User: The target is a WGR domain-containing protein from Pacificimonas flava, possibly just one domain of it.

Target sequence: MSANLPFKPLAFRACSENGRIARHYEIEASRDLFGGTIVETRWGRIGQRYRECRRFFPSEEEAAEYVRTILNRRAHAERRIGIPYRLF

Starting nanobody: QVQLVESGGGLVQPGGSLRLSCAASRSISEFLLMGWYRQAPGKERESVASHLVGDFILYADSVKGRFTISRDNAKNTVYLQMNSLKPEDTAVYYCTTISLRRWVRSWGQGTQVTVSS

The predicted pose of the binder on its target:
């Protein structure tokens, strides 16, 4: 009946061969009882305590725009560092 | 709600190529992600390639350099070009989307890819 299925957090990493770059990025979204959306992000150097950010959005449109913005920033960062992110 | 129709699977020899297609019933602009997962017998379903917003593309390590994901926004279709196929690539390949509306993941019915001499 419902098409709303849970999914694992989306996670990706950028790692250089010499280990100087070892970045982790993770994004997860969930719904509350009132139709709002909670977007959680975790990031940092692999093997260290990750930074976290949790944002609440009362509308799906606002949450979607936020997610588009942060993912576009990650795509631009990949071009700057020259090391592609890979699924984790 | 979202219908995903895969095509392009089949039987191929090692070293061969296949191109998978997945047509979505909704505009690509509604998706955070369109991509491909695969599941081999006795194994868990695993991510293969994902096309996120913009030109942000992610690959599993096992397929990087051999597989290429692309999309045609006008046709609401995502493609997986699979080159240099190996027996280890044998699996049912599933198209998947994550919708920004309601944060819903959807799956296609799957298409079989078999790499065997």
């Amino acid at each position: 009946m419902s098409a709303n299925l849970p999914f694992k957090p989306l996670a990706f990493r950028a790692c250089s061969e010499n280990g100087r770059i070892a970045r982790h990025y993770e994004i997860e979204a969930s719904r509350d009882l009132f139709g709002g959306t909670i977007v959680e992000t975790r990031w940092g150097r692999i093997g260290q305590r990750y930074r976290e950010c949790r944002r609440f959005f009362p509308s799906e449109e606002e949450a979607a725009e936020y997610v588009r913005t942060i993912l576009n920033r990650r795509a631009h960062a990949e071009r700057r560092i020259g090391i592609p992110y890979r699924l984790f | 709600q979202v219908q995903l129709v895969e095509s392009g699977g089949g039987l191929v020899q090692p070293g061969g190529s296949l191109r998978l297609s997945c047509a979505a019933s909704r505009s690509i602009s509604e998706f955070l992600l369109m991509g491909w997962y695969r599941q081999a017998p006795g194994k868990e379903r695993e991510s293969v390639a994902s096309h996120l917003v913009g030109d942000f593309i992610l690959y599993a390590d096992s397929v990087k350099g051999r597989f290429t994901i692309s999309r045609d926004n006008a046709k609401n279709t995502v493609y997986l070009q699979m080159n240099s196929l190996k027996p280890e690539d044998t699996a049912v390949y599933y198209c998947t989307t994550i919708s920004l509306r309601r944060w819903v993941r959807s799956w296609g019915q799957g298409t079989q890819v078999t790499v065997s001499s």

Where is the site?

Reply: It spans the target's helical stretch from Glu60 to Arg79, neighboring strands, and loops around Phe7 and Tyr85. Numbering is sequential along each chain, with no antibody scheme. All structures and outcomes here are computed, not measured.

User: What does Leu32Tyr + Arg101Gln do to the nanobody?

Reply: In CDR1, Leu32 rests against target Val67 and Leu71; in CDR3, Arg101 grazes target Glu60. The variant scores below the starting design, which remains the incumbent. Tyrosine adds target Ala64 and glutamine still grazes Glu60, so contacts don't explain the drop.

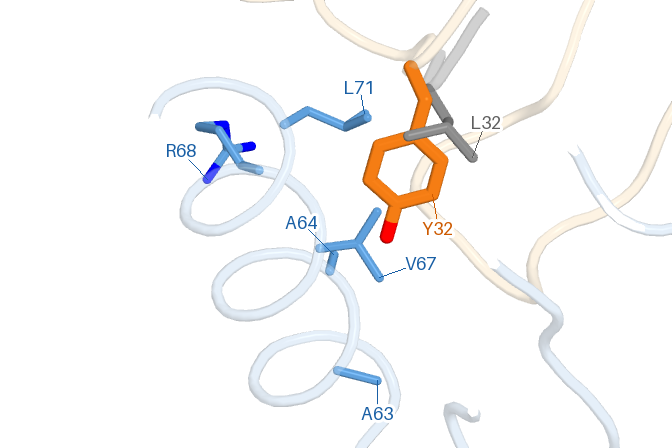
Leu32Tyr near target Val67 and Leu71, with the old side chain gray, the new orange and the target blue. Throughout, dashed lines are the polar contacts of just the one model drawn; only those that persist from model to model count as bonds in the text.

User: And Phe56Met?

Reply: This CDR2 ring lies against target Phe12, Arg74, Ala75 and Tyr85. The variant scores level with the incumbent and is not kept. Methionine retains only Arg74 and Ala75, suggesting the aromatic contacts are dispensable here.

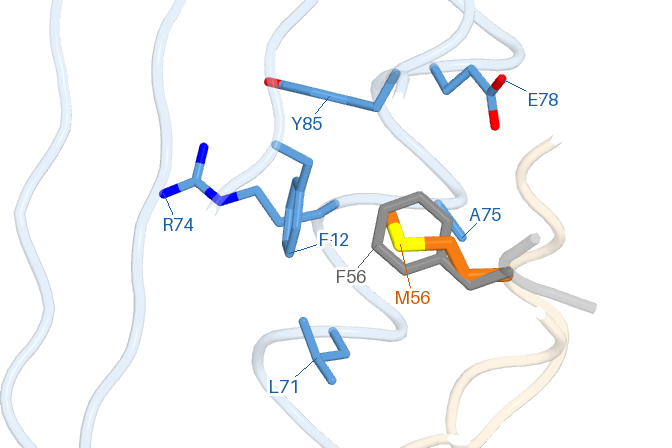
Phe56Met among target Phe12, Arg74, Ala75 and Tyr85.

User: Leu32Val + Arg105Ala?

Reply: Leu32 touches target Val67 and Leu71, and CDR3's Arg105 leans on target Phe7. Predicted binding hardly changes, so the incumbent stands. Both smaller residues merely skim the target, though new contacts elsewhere may compensate.

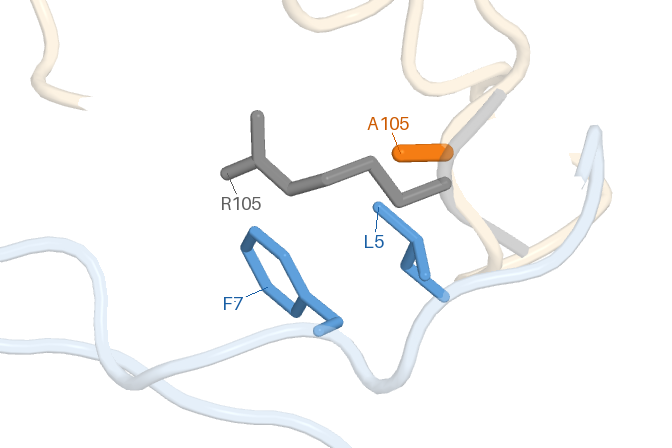
Arg105Ala beside target Leu5 and Phe7.

User: What about Val53Ile + Leu100Ile?

Reply: CDR2's Val53 meets target Arg68 and Leu71; CDR3's Leu100 meets target Ala64. This is a tie in silico, and neither is kept. These conservative substitutions preserve the packing, with Ile100 also reaching target Arg68.

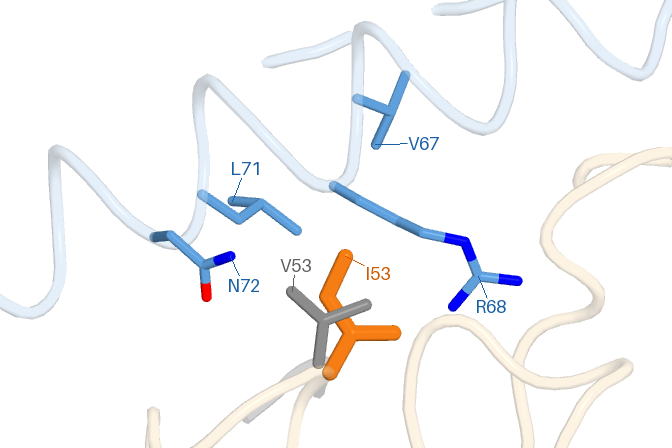
Val53Ile near target Arg68 and Leu71.

User: Leu52Asp + Phe56Leu?

Reply: CDR2's Leu52 sits on target Leu71, and Phe56 on the patch around target Phe12. The variant scores far below the incumbent. No reliable pose emerges; a charge against hydrophobic Leu71 is a plausible, unisolated cause.

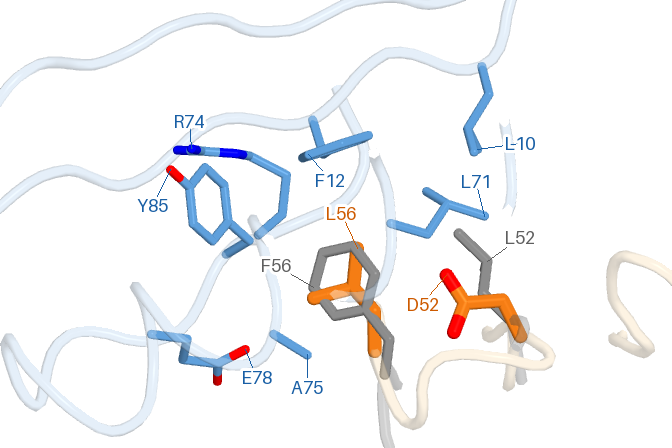
Leu52Asp + Phe56Leu near target Phe12, Leu71 and Tyr85.

User: Ser29Lys + Leu52Arg?

Reply: CDR1's Ser29 brushes target Arg68, while Leu52 covers target Leu71. Predicted binding is much weaker, with no convincing pose. Arginine may suit that greasy spot poorly, or lysine may repel Arg68.

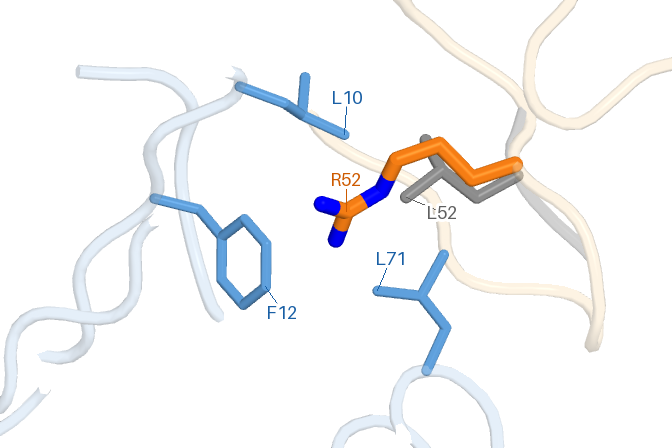
Leu52Arg near target Leu10, Phe12 and Leu71.

User: How does Leu100Val + Arg102His fare?

Reply: Leu100 touches target Ala64; CDR3's Arg102 makes a backbone hydrogen bond to target Arg31, bringing like charges close. The variant matches the incumbent without replacing it. Histidine bonds to target Arg31 and Glu60, but binder Leu32 loses target Leu71, perhaps offsetting that.

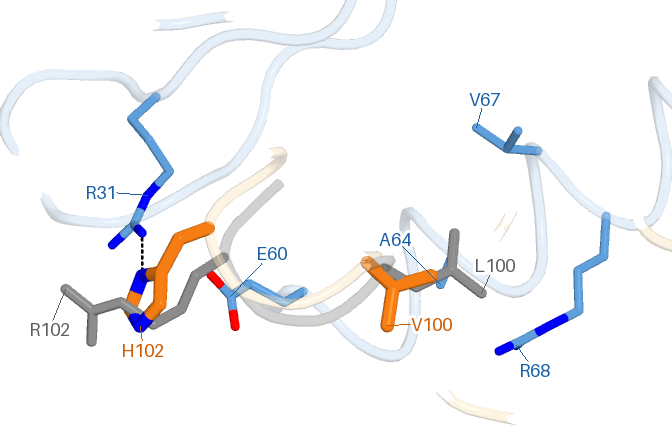
Leu100Val + Arg102His near target Arg31, Glu60 and Ala64.

User: Arg102Ser + Trp103Leu?

Reply: Arg102 lies near target Arg31, and CDR3's Trp103 contacts target Phe7, Ala29 and Val67. The pair outperforms the incumbent in silico and takes its place. Leucine settles against target Ala63, Ala64 and Val67, while serine grazes target Glu60. Snugger helix packing and relieved repulsion could both contribute.

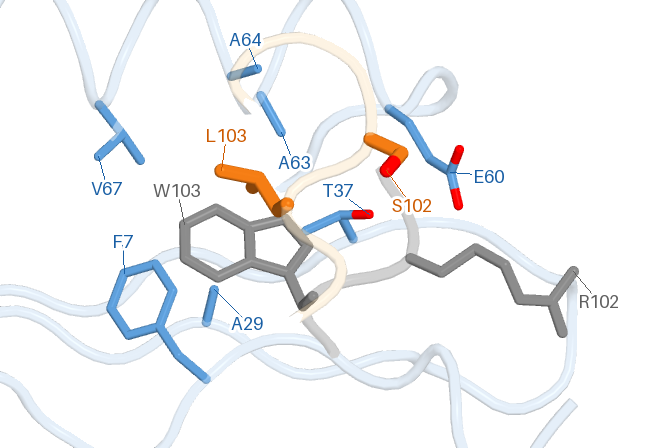
Arg102Ser + Trp103Leu near target Glu60, Ala63, Ala64 and Val67.

User: Leu32Tyr + Leu52Phe?

Reply: Both leucines touch target Leu71, and Leu32 also meets target Val67 and Arg68. The variant underperforms badly in silico. Its pose is uncertain; two rings may crowd the helix.

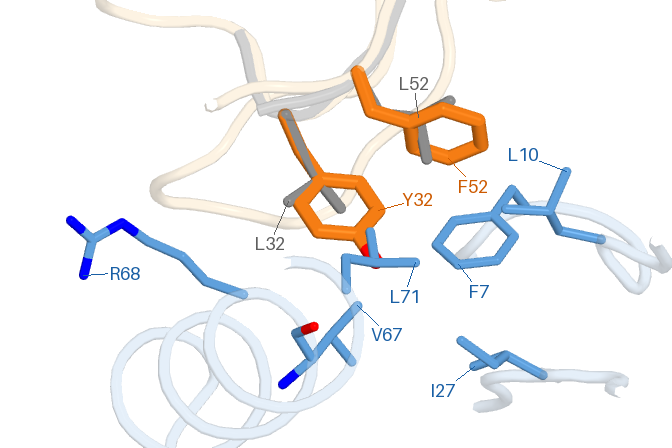
Leu32Tyr + Leu52Phe near target Val67, Arg68 and Leu71.

User: Leu32Glu + Leu58His?

Reply: Leu32 lies along that helix, and CDR2's Leu58 against target Phe12, Tyr85 and Leu87. This scores far below the incumbent and yields no dependable pose. Polar groups probably fit these largely hydrophobic surfaces poorly.

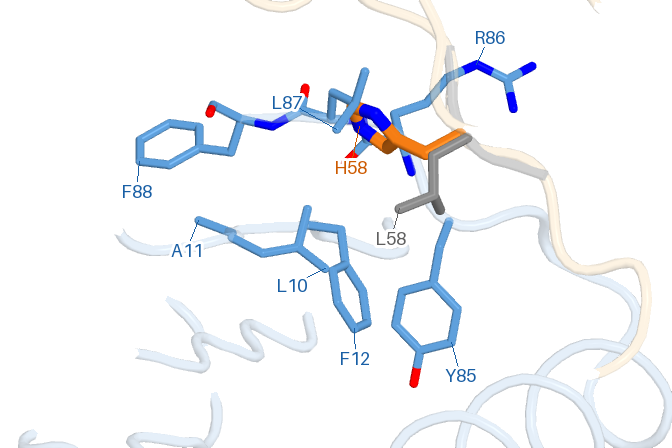
Leu58His among target Phe12, Tyr85 and Leu87.

User: Ile57Phe + Val104Ala?

Reply: CDR2's Ile57 skims target Glu78 and Tyr85; CDR3's Val104 touches target Asn4. The variant is predicted to bind more tightly and becomes the incumbent. Phenylalanine stays peripheral and alanine makes no lasting contact, so the benefit may be indirect: binder Gly54 gains a backbone hydrogen bond to target Arg79, and binder Ser102 settles against target Glu60.

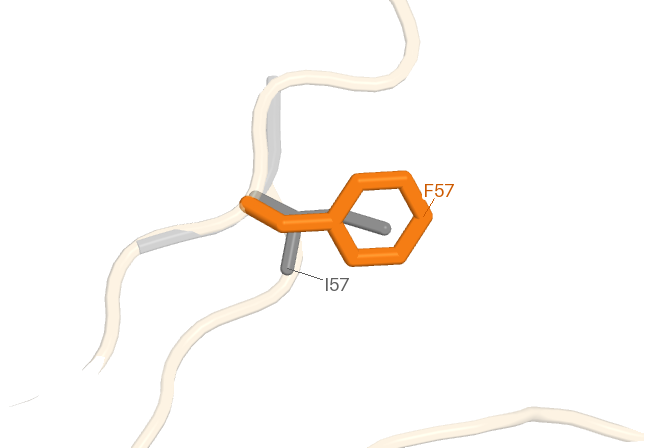
Ile57Phe, with no target residue close enough to draw.

User: Arg101Gln + Leu103Thr?

Reply: Arg101 lightly touches target Glu60, Glu61 and Ala64, while Leu103 nestles against target Ala63, Ala64 and Val67. Much weaker binding is predicted, without a trustworthy pose. Losing hydrophobic reach, or a positive charge near the glutamates, could be responsible.

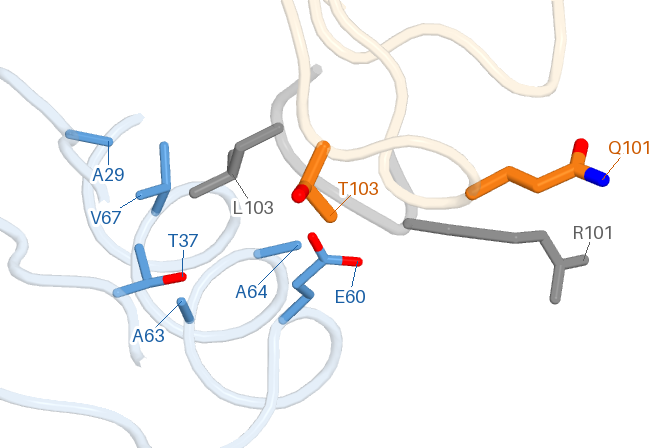
Arg101Gln + Leu103Thr near target Glu60, Ala64 and Val67.

User: Val53Thr + Leu100Phe?

Reply: Val53 now contacts target Leu71, and Leu100 target Arg68. The variant falls far below the incumbent in silico. Threonine keeps Leu71 and phenylalanine shifts to target Ala64, but binder Gly54 and Tyr59 lose backbone bonds to target Arg79 and Leu87, suggesting a displaced nanobody.

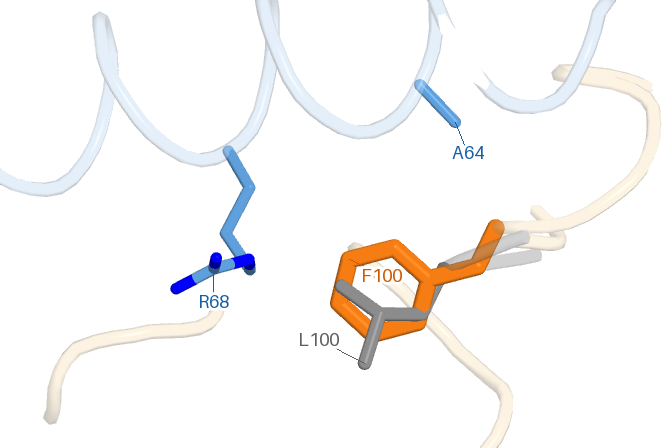
Leu100Phe near target Ala64 and Arg68.

User: Leu103Val alone?

Reply: Leu103 is the contact with target Ala63, Ala64 and Val67. This variant is predicted to bind far more weakly. Valine leaves the helix for target Ala29 and Ser30; the shorter, beta-branched side chain apparently cannot fill leucine's place.

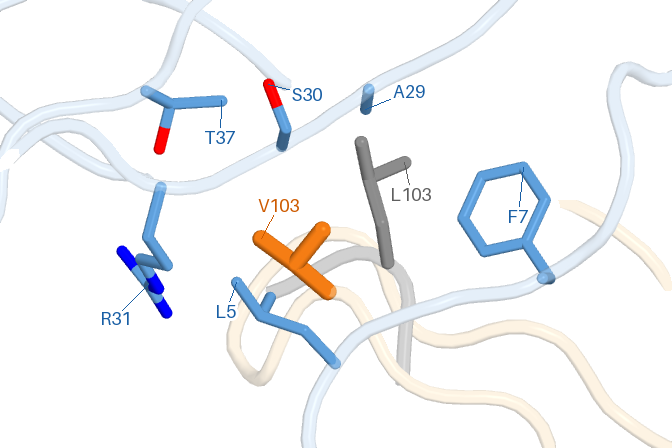
Leu103Val near target Ala29 and Ser30.

User: Arg105Gln?

Reply: Arg105 rests on target Phe7. The variant scores far above the incumbent and replaces it. Glutamine keeps Phe7, pairs backbone to backbone with target Pro6, and hydrogen-bonds to target Lys8's backbone, while binder Trp107 gains contact with Lys8. A neutral amide probably lets CDR3 lie closer along this loop.

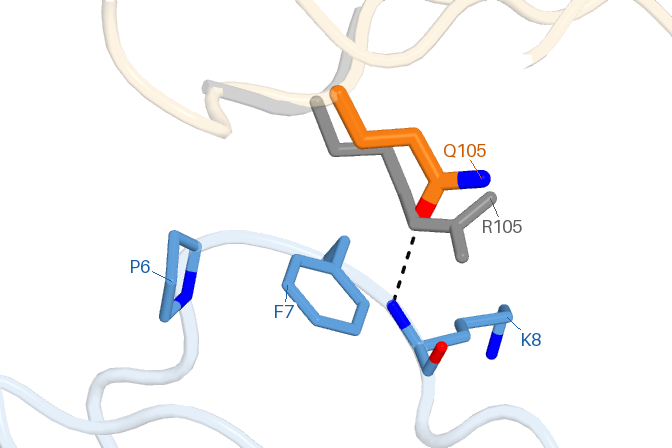
Arg105Gln beside target Pro6, Phe7 and Lys8.

User: Leu33Gly + Tyr59Pro?

Reply: CDR1's Leu33 touches target Leu10, and Tyr59, by CDR2, pairs its backbone with target Leu87. The pair underperforms severely in silico, leaving no credible pose. Glycine removes a hydrophobic side chain and proline lacks a backbone NH; either could disrupt the interface or fold.

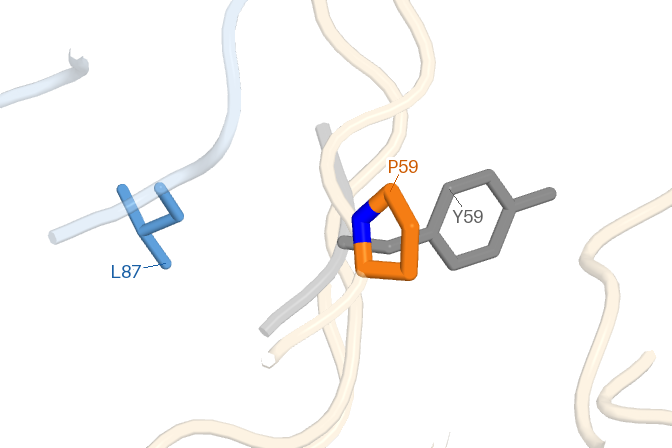
Tyr59Pro beside target Leu87.

User: Leu103Phe + Ala104Val?

Reply: Leu103 now bridges target Pro6 and Phe7 to Ala63, Ala64 and Val67; Ala104 grazes Pro6. The variant scores far lower. Valine still grazes Pro6, but phenylalanine trades the helix alanines for target Ala29 and Thr37, and binder Leu32 slips off the helix. The ring may be too bulky for this arrangement.

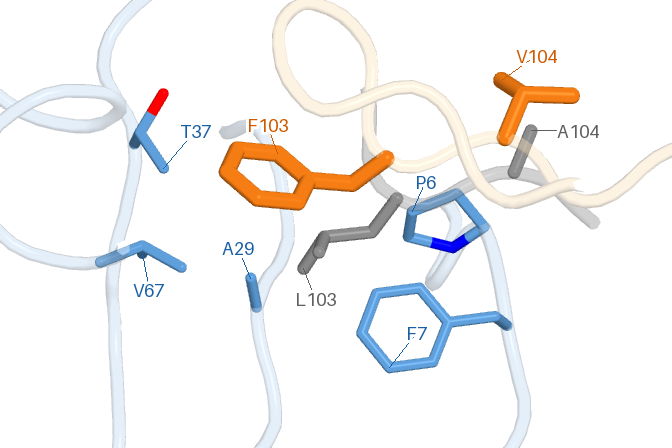
Leu103Phe + Ala104Val near target Pro6, Phe7, Ala29 and Val67.

User: Ala104Val + Gln105Arg?

Reply: Ala104 skims target Pro6, and Gln105 bonds to the target backbone at Pro6 and Lys8. Predicted binding is far weaker. Valine reaches target Asn4, while arginine only brushes target Phe7. The lost hydrogen bonds are the likely cause, though valine may contribute.

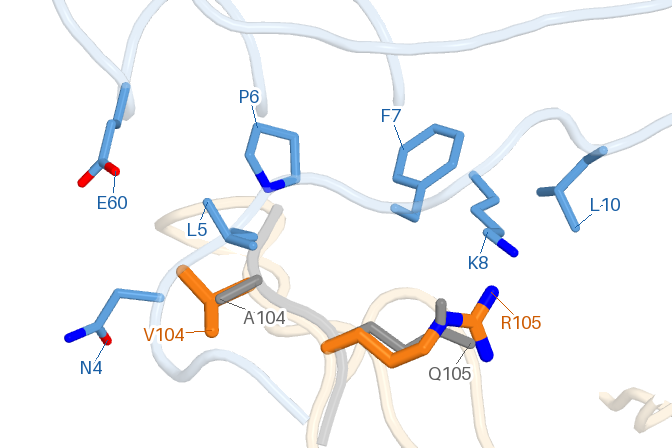
Ala104Val + Gln105Arg along target Asn4 to Lys8.

User: Which design comes out best?

Reply: The one carrying Ile57Phe + Arg102Ser + Trp103Leu + Val104Ala + Gln at 105 from Arg105Gln. It scores far above the start, with a confidently modelled interface.

Final sequence: QVQLVESGGGLVQPGGSLRLSCAASRSISEFLLMGWYRQAPGKERESVASHLVGDFFLYADSVKGRFTISRDNAKNTVYLQMNSLKPEDTAVYYCTTISLRSLAQSWGQGTQVTVSS

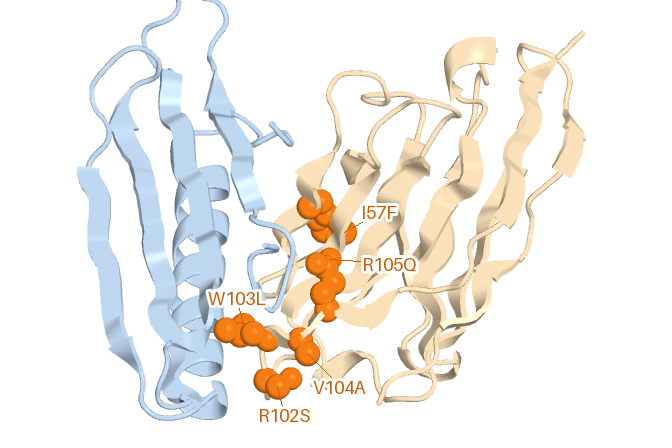
The final complex, with the target pale blue, the binder pale orange and side chains differing from the start as orange spheres.

User: What does this target want from a binder?

Reply: The predictions favor leucine at binder position 103, between the target's Phe7 loop and Val67 helix, and glutamine at 105, bonding to that loop's backbone. They also favor retaining leucines at 32, 33, 52 and 58 against target Val67, Leu10, Leu71 and Phe12 respectively, and Tyr59's backbone pairing, though this evidence comes from paired substitutions. Ser102, Phe57 and Ala104 likewise lack individual tests. Position 56 accepts methionine, and 53 and 100 accept similar aliphatic residues.

They disfavor valine at 103 and arginine at 105. Less certainly, avoid threonine or phenylalanine at 103, charges or rings at 32 and 52, a ring at 100, histidine at 58, and glycine at 33 or proline at 59.